Q: What kind of antibody suits a surface where a lone tryptophan sits among glutamates, aspartates and lysines? The target is a DUF3783 domain-containing protein from Thermococcus, and the binder is an antibody Fv with a heavy chain (HC) and a light chain (LC). Each chain is numbered straight through from its first residue.

The target sequence: MPKVLAIGFSREELDLLRKTLEVPVECVSRDCLQMPVSEVFESAKGDECPWHERKFVLMADVDGRAIREIIGKVKKLGLGRVIFAAPTEVSMKWTLDELLKELVEEDDYFRALSWAKKNVKKGPFLDFKP

The starting design: VH: EVQLQQSGPVLVKPGASVKISCKASGYNFTSYYMHWVRQSNGKSLEWIGRISPTTDAASYKHNFKDKASLTVDKSSSTAYMELHSLTSEDSAVYYCARFSPGYWGQGTTLTVSS VL: QAVVTQESALTTSPGETVTLTCRSSTGAVTKGNGANWVQEKPDHLFTGLIAGSIRRMPGVPARFSGSLIGDKAALTITGAQTEDEAIYFCALKQKPRIVFGGGTKLTVL

Predicted complex (target, then binder):
């Protein structure tokens, strides 16, 4: 069953996600941090999950089209920077804490890459033009 | 700015235990793992382990599982490493570090001498 | 376990460009195992230079740059200076571990 887990959102933001997305959206309690990600997807329920400084939308049982649609819809809500992930068969076995920390590290890298592309056109970084 | 401030140098006899502190500032302490690394006699760096400040869960390199114990105090944003059953081969400089991005403590020199 | 390999020593002169490399025994260096470059100066002073293979840390001189070249991570010093004489370590992520190279001693004569 397609499902979205939301972390870092207020109650009002969660309500907006639920109105906008056509798949179930559940907030995740911080008590789930030591659970395997797969079990969090199976059992997560909640109305508030603002306990993380970053915003996450985690997706399960969705194909590439559904992933793109979810990302597009969430971005249109103007909720700031959101980290999107569809955990793999391997990362579904990690604890939620592990997954979130890996996503933060990856997000930091993409922030650096995006900043370099926009702000250092002629510097020592690679030119990203086609 | 991100800073990692470690406790001062330690001189102990074989068989002792020590606890090294690492106080973090300038970032959200719980968003990143804290790693511990040592360097013996100017040789290569050796990873000891890491700890999640969110869950207190720690992972260790196999040869350090019985040597090191990692803890955190979230209220003071401080990570700790306790080293047990020390021998002269444990004499090294010990560092705390955050690897996304790479910030290093100033190091804590441990000398184990009879 | 991965072995991370670096040149043991390199010699350059002031004003020259020098490139240090970092290779993993288990495969290509990628953004997923993103290289961290760290400078060690006398009295065990460690300074992070590059994170995520390419990102220069705040306060690091612009002559330092990180890149991926083929299967390797690279640290390039463009216009080396005498104060760049140091040991340079590469660190790769092999979750949950961080694996360090043996370090490259850079001499600037």

A: That tryptophan is target Trp94. In the starting model LC Lys95 lies against it and also pairs with target Glu98, while HC CDR1 and CDR2 cover the neighboring charged helix. The structures and the changes in binding are all computed, none measured.

Q: Start in HC CDR2, with isoleucine in place of Arg50. Does a greasy side chain do there?

A: This edit is strongly disfavored by the calculation, so the arginine stays. HC Arg50 forms a salt bridge with target Glu98, and with isoleucine the model no longer settles on a reliable placement of the antibody. A likely reason is that isoleucine has no charge to offer the glutamate.

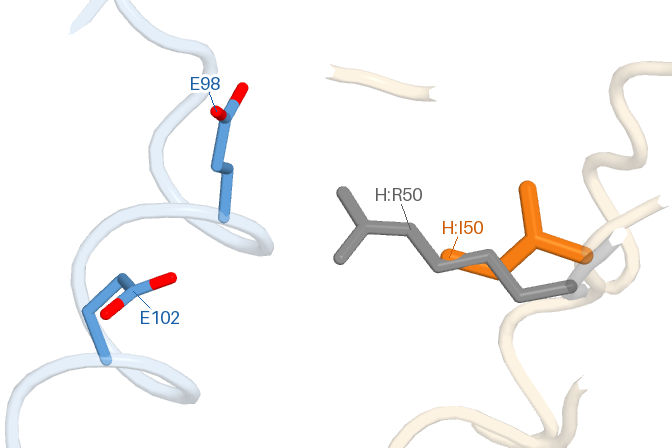
HC isoleucine in place of Arg50, with the old side chain in gray, the new one in orange and target Glu98 and Glu102 in blue. Each close-up shows one of several predicted models, with close polar atoms joined by dashes; only those that persist from model to model count as bonds in the text.

Q: Now HC CDR1: asparagine in place of Tyr33, a smaller polar group for a large ring.

A: The calculation neither favors nor disfavors it, and the working design keeps its tyrosine. Both side chains rest on target Lys101. The antibody shifts, though, and contacts from HC Asn28 and Ser31 to target Glu53, and from HC Tyr32 to target Arg54, disappear. The contacts don't show why those losses cost so little.

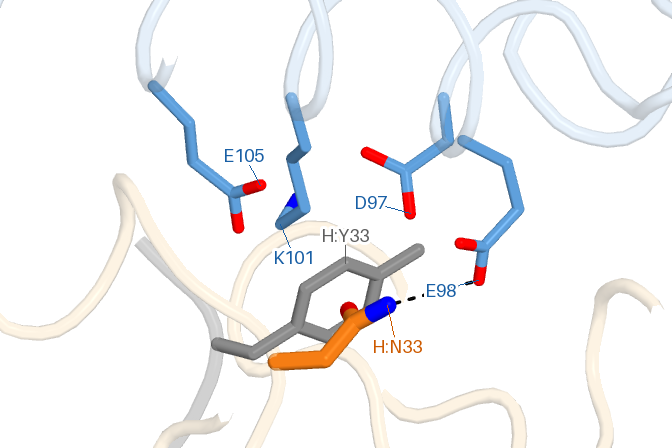
HC asparagine in place of Tyr33, near target Asp97, Glu98, Lys101 and Glu105.

Q: Back to CDR2, with lysine in place of HC Ser52. There are acids nearby; does a positive charge help?

A: No: the edit is disfavored, and by a wide margin, so serine remains. HC Ser52 hydrogen-bonds to target Asp97 and Lys101, whereas the lysine version gives no dependable pose. The new side chain is probably too long for this spot, and it brings a positive charge close to Lys101.

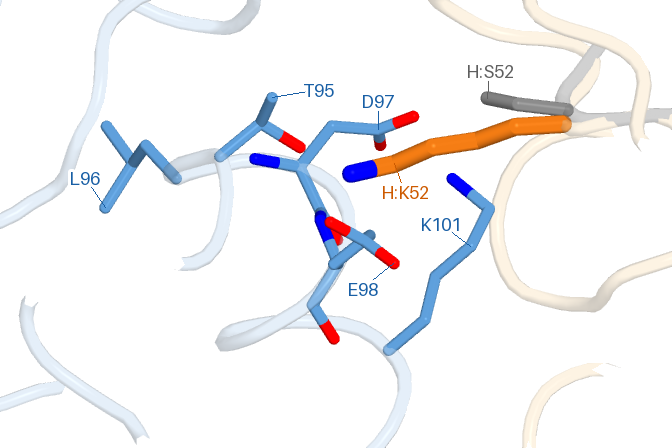
HC lysine in place of Ser52, laid onto the earlier design's pose, near target Thr95, Leu96, Asp97, Glu98 and Lys101.

Q: What about serine in place of HC Asn28, at the start of CDR1?

A: The calculation is indifferent, and asparagine is kept. Either residue hydrogen-bonds to target Glu53, though the shorter serine no longer packs against it. Elsewhere HC Tyr33 gains a contact with target Glu98, while HC Tyr32 loses its bond to Arg54 and HC Thr55 its bond to Asp97. Keeping the Glu53 hydrogen bond may be what matters at this position.

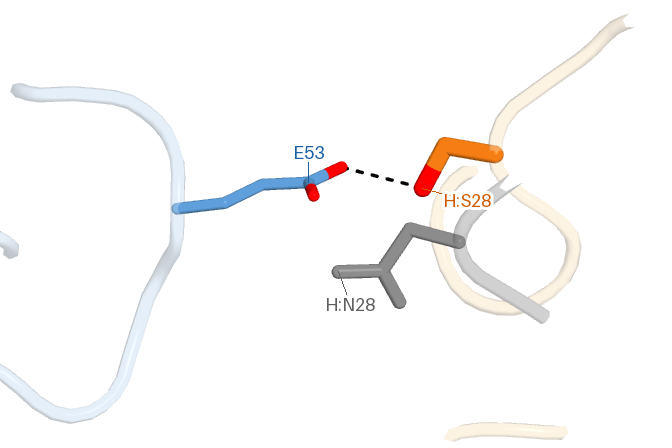
HC serine in place of Asn28, beside target Glu53.

Q: Next, aspartate in place of HC Tyr32, an acid for an aromatic ring.

A: Disfavored by the calculation, this design is set aside. HC Tyr32 hydrogen-bonds to target Arg54 and Asp108 and packs on Val104. The aspartate only grazes Lys101, and the antibody shifts. HC Tyr33 and Ser100 pick up hydrogen bonds to Asp97 and Glu105, but these don't make up the difference. The inference is that a small acid can't replace the ring's packing and sits poorly near Asp108.

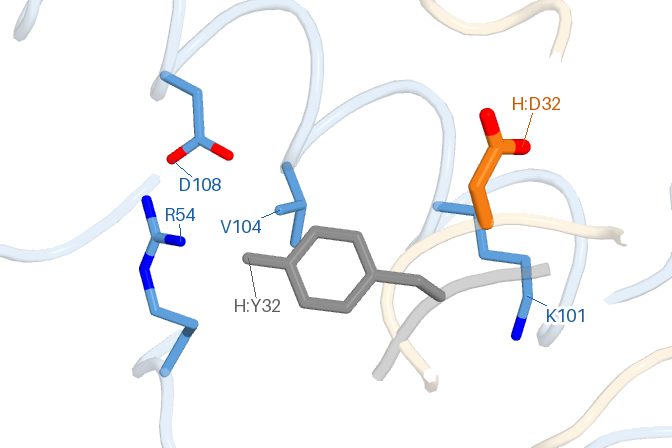
HC aspartate in place of Tyr32, near target Arg54, Lys101, Val104 and Asp108.

Q: One position earlier, does aspartate in place of HC Ser31 do any differently?

A: It comes out level with the working design, which keeps its serine. HC Ser31 hydrogen-bonds to target Glu53; the aspartate instead forms a salt bridge with Arg54 and packs on Val104. Against that, HC Asn28 loses its packing on Glu53 and HC Tyr32 its bond to Arg54. The gains and losses may roughly cancel.

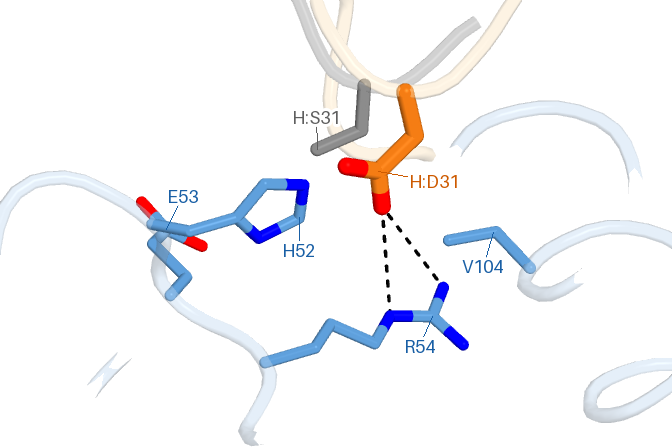
HC aspartate in place of Ser31, near target His52, Glu53, Arg54 and Val104.

Q: And glutamate in place of HC Tyr32? It is acidic like aspartate, but longer.

A: The calculation strongly disfavors it, and tyrosine stays. The bonds to target Arg54 and Asp108 and the packing on Val104 have no counterpart, because the model finds no trustworthy pose. As with aspartate, a negative charge near Asp108 is a plausible cause, and the extra length brings no rescue.

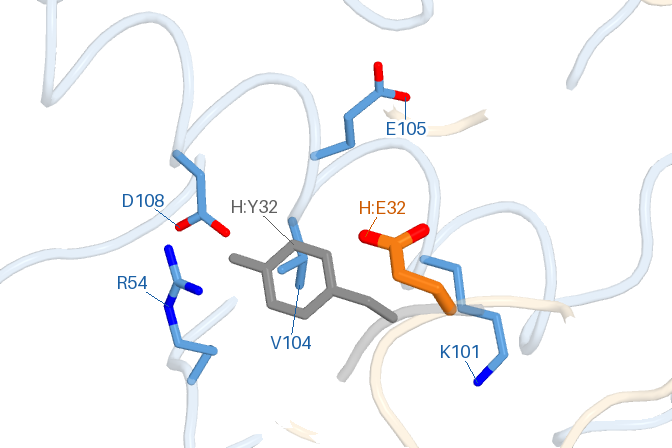
HC glutamate in place of Tyr32, near target Arg54, Lys101, Val104, Glu105 and Asp108.

Q: HC Tyr33 accepts asparagine without a change in the prediction. How does lysine fare in its place?

A: Very differently: lysine is strongly disfavored, and the working design is unchanged. The tyrosine packs on target Lys101, but with lysine the placement of the antibody becomes unreliable. Two positive charges probably repel each other here, a problem that neutral asparagine avoids.

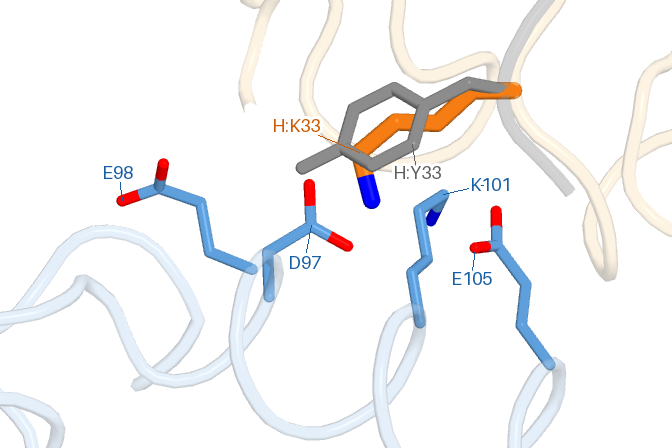
HC lysine in place of Tyr33, laid onto the earlier design's pose, near target Asp97, Glu98, Lys101 and Glu105.

Q: Turn to LC CDR2, with phenylalanine in place of Arg55. That swaps a charge for an aromatic ring.

A: This edit is favored by the calculation, and it joins the working design. LC Arg55 makes only slight contact with target Asp108 and Ala112, while the phenylalanine packs on Ala112 and Phe128. A flat apolar ring probably suits that patch better. HC Lys74 also no longer sits close to target Arg30, a like-charge pairing, so the ring may not account for the whole gain.

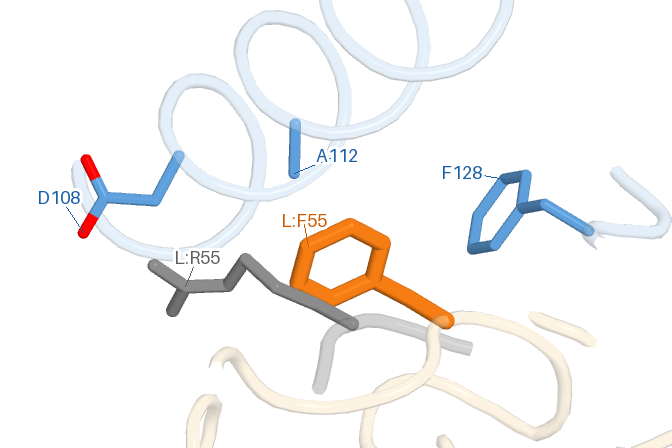
LC phenylalanine in place of Arg55, near target Asp108, Ala112 and Phe128.

Q: With LC Phe55 in place, return to HC CDR1 and put leucine in place of Ser31.

A: The calculation strongly favors leucine here, and the working design takes it on. The serine's hydrogen bond to target Glu53 gives way to packing against that same residue, and LC Phe55 now also packs on target Tyr109. Greater apolar contact is a reasonable explanation, but these few contacts don't fully account for so large a predicted gain.

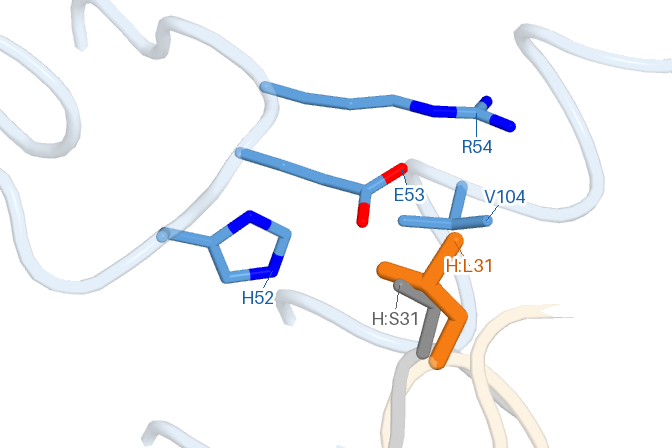
HC leucine in place of Ser31, near target His52, Glu53, Arg54 and Val104.

Q: Beside LC Phe55, what does leucine in place of Ile54 do?

A: Nothing the calculation can distinguish, so isoleucine stays. Both side chains make only marginal contact with target Tyr109. They are also the same size and equally apolar, which fits the flat result.

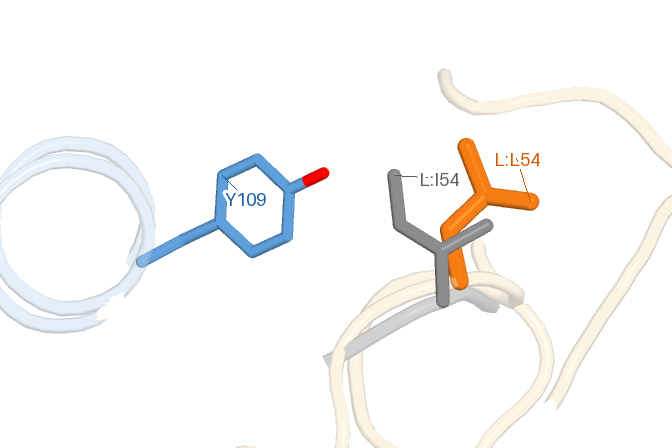
LC leucine in place of Ile54, with the old binder laid onto the new pose, near target Tyr109.

Q: On the other side of Phe55, try serine in place of LC Arg56.

A: Binding is predicted to stay about level, and the arginine is retained. In the working design this residue's contact is a hydrogen bond between its own backbone and that of target Leu126. With serine, no lasting contact remains. The arginine side chain wasn't making that bond, so its removal may matter little.

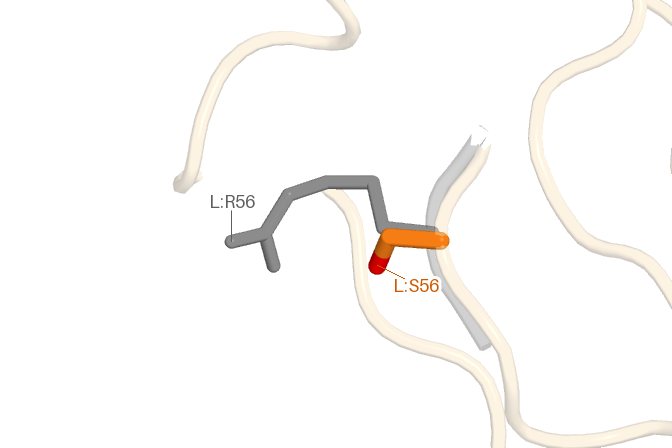
LC serine in place of Arg56, with the old binder laid onto the new pose and no target residue close enough to draw.

Q: Now HC CDR3: leucine in place of Pro101.

A: Favored by the calculation, leucine becomes part of the working design. HC Pro101 has no lasting contact with the target, whereas the leucine packs on target Phe128 and Pro130. The likely gain is apolar contact where there was none.

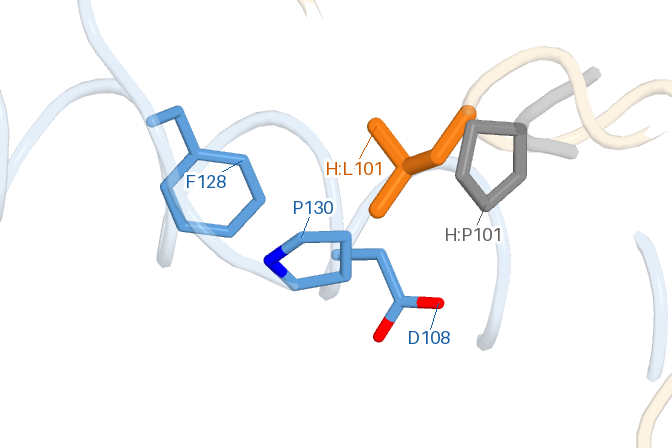
HC leucine in place of Pro101, near target Asp108, Phe128 and Pro130.

Q: What of arginine in place of LC Lys95, the residue next to the tryptophan? The charge is kept.

A: The two score alike in the calculation, and lysine is kept. Both pack on target Trp94 and Glu102 and pair with Glu98. Arginine adds a salt bridge with Glu102, while HC Thr55 loses its packing on Leu33. Positive charge seems to be the main need, and lysine already supplies it.

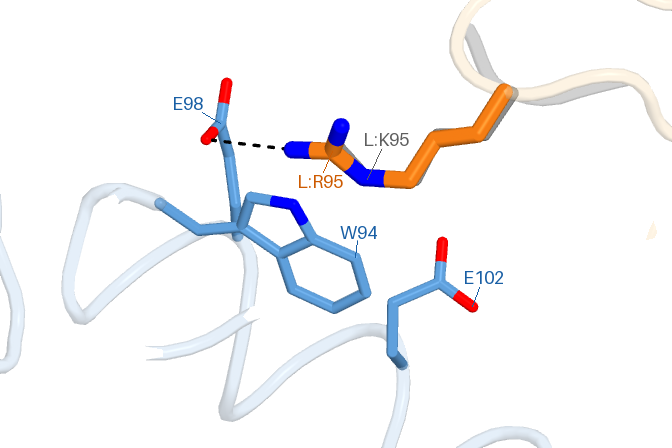
LC arginine in place of Lys95, near target Trp94, Glu98 and Glu102.

Q: Staying with aromatics, consider phenylalanine in place of HC Tyr103, which only removes a hydroxyl.

A: No preference emerges, and tyrosine remains. HC Tyr103 touches target Pro130 lightly; the phenylalanine packs on Phe128, and LC Met57 does so too. The contacts don't explain why this added packing brings no predicted benefit.

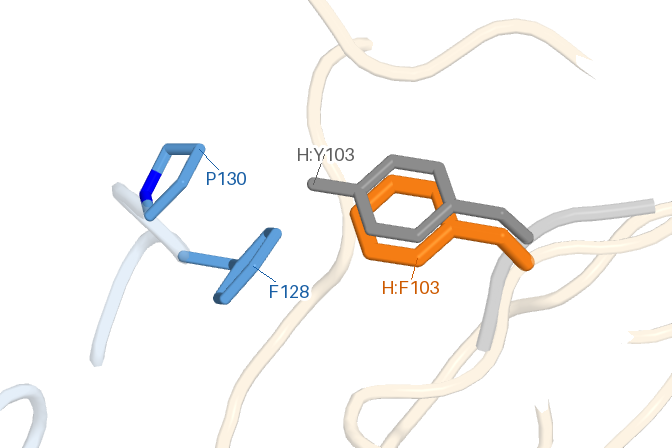
HC phenylalanine in place of Tyr103, near target Phe128 and Pro130.

Q: In HC CDR2, how about histidine in place of Thr55?

A: It is strongly disfavored, so threonine stays. HC Thr55 packs on target Leu33, Gln34 and Asp97 and hydrogen-bonds to Asp97. Histidine keeps the packing on Gln34 and Asp97 but loses Leu33 and the hydrogen bond. The antibody also shifts, and HC Asn28 no longer packs on Glu53. The bulkier ring probably fits poorly.

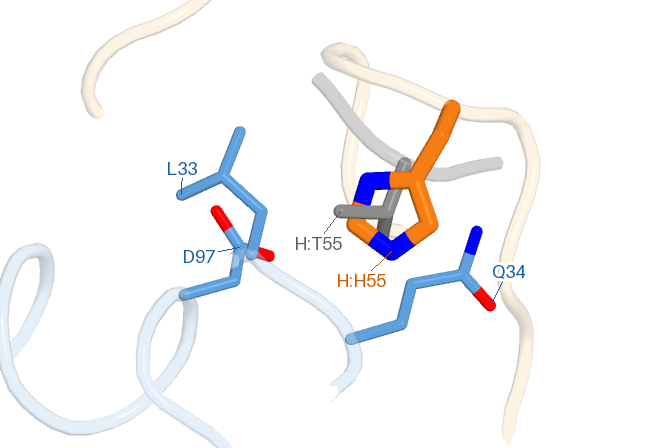
HC histidine in place of Thr55, near target Leu33, Gln34 and Asp97.

Q: And lysine in place of HC Leu31, keeping a long side chain but adding a charge?

A: The calculation rejects it firmly, disfavoring it by a large margin, and leucine is kept. HC Leu31 packs on target Glu53 and Val104; the lysine packs on His52 and Glu53 but not Val104. A charged group is probably a poor substitute for leucine beside Val104, and Arg54 close by adds another positive charge.

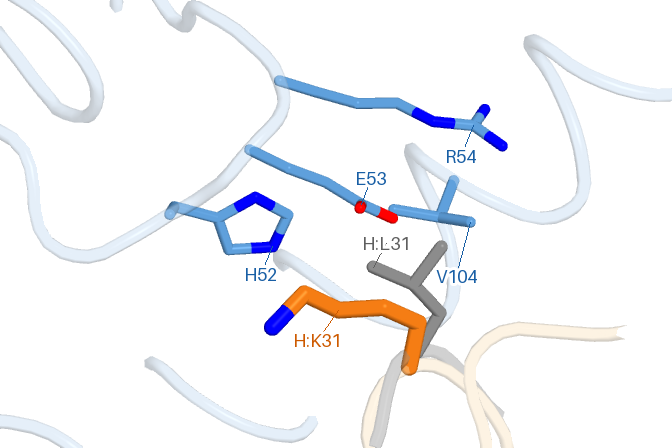
HC lysine in place of Leu31, near target His52, Glu53, Arg54 and Val104.

Q: Where does that leave the working design?

A: It carries three edits: LC Phe55, HC Leu31 and HC Leu101. Together they are strongly favored over the starting design, with a confident predicted interface. Whether it binds in reality is unknown.

The final design: VH: EVQLQQSGPVLVKPGASVKISCKASGYNFTLYYMHWVRQSNGKSLEWIGRISPTTDAASYKHNFKDKASLTVDKSSSTAYMELHSLTSEDSAVYYCARFSLGYWGQGTTLTVSS VL: QAVVTQESALTTSPGETVTLTCRSSTGAVTKGNGANWVQEKPDHLFTGLIAGSIFRMPGVPARFSGSLIGDKAALTITGAQTEDEAIYFCALKQKPRIVFGGGTKLTVL

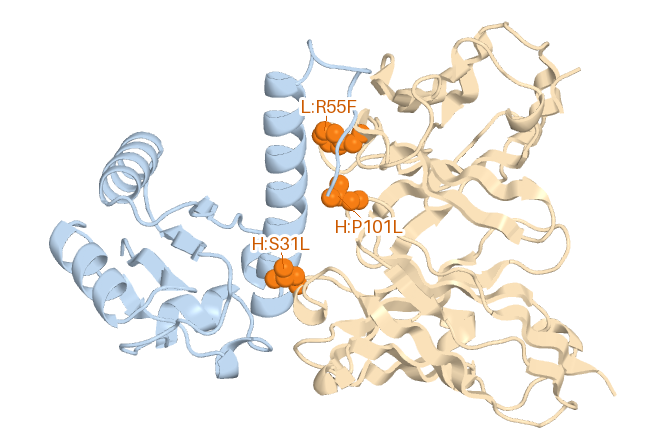
The whole final complex, with the target in pale blue, the binder in pale orange and the side chains that differ from the start as orange spheres.

Q: What, then, does this target want from a binder?

A: The predictions favor matching its charges on one side and covering its apolar patch on the other. Near target Glu98 and Glu102, they favor positive side chains: HC Arg50, which isoleucine can't replace, and LC Lys95, where arginine does equally well. LC Lys93 pairs with Glu102 and Glu105 in the model, but no edit tests it.

Around target Asp97 and Lys101, small polar residues look best, namely HC Ser52 and Thr55; lysine at the first and histidine at the second are strongly disfavored. HC Tyr33 can become asparagine but not lysine. HC Tyr32 should not become an acid, given Asp108 nearby.

The predicted gains come from apolar side chains: leucine at HC 31 by Glu53 and Val104, phenylalanine at LC 55 by Ala112 and Phe128, and leucine at HC 101 by Phe128 and Pro130. At HC 31, aspartate merely matches serine, and lysine is to be avoided. More apolar contact isn't always rewarded, as HC Tyr103 shows. The single swaps tried at HC Asn28, LC Ile54 and LC Arg56 change little, so those positions seem more forgiving.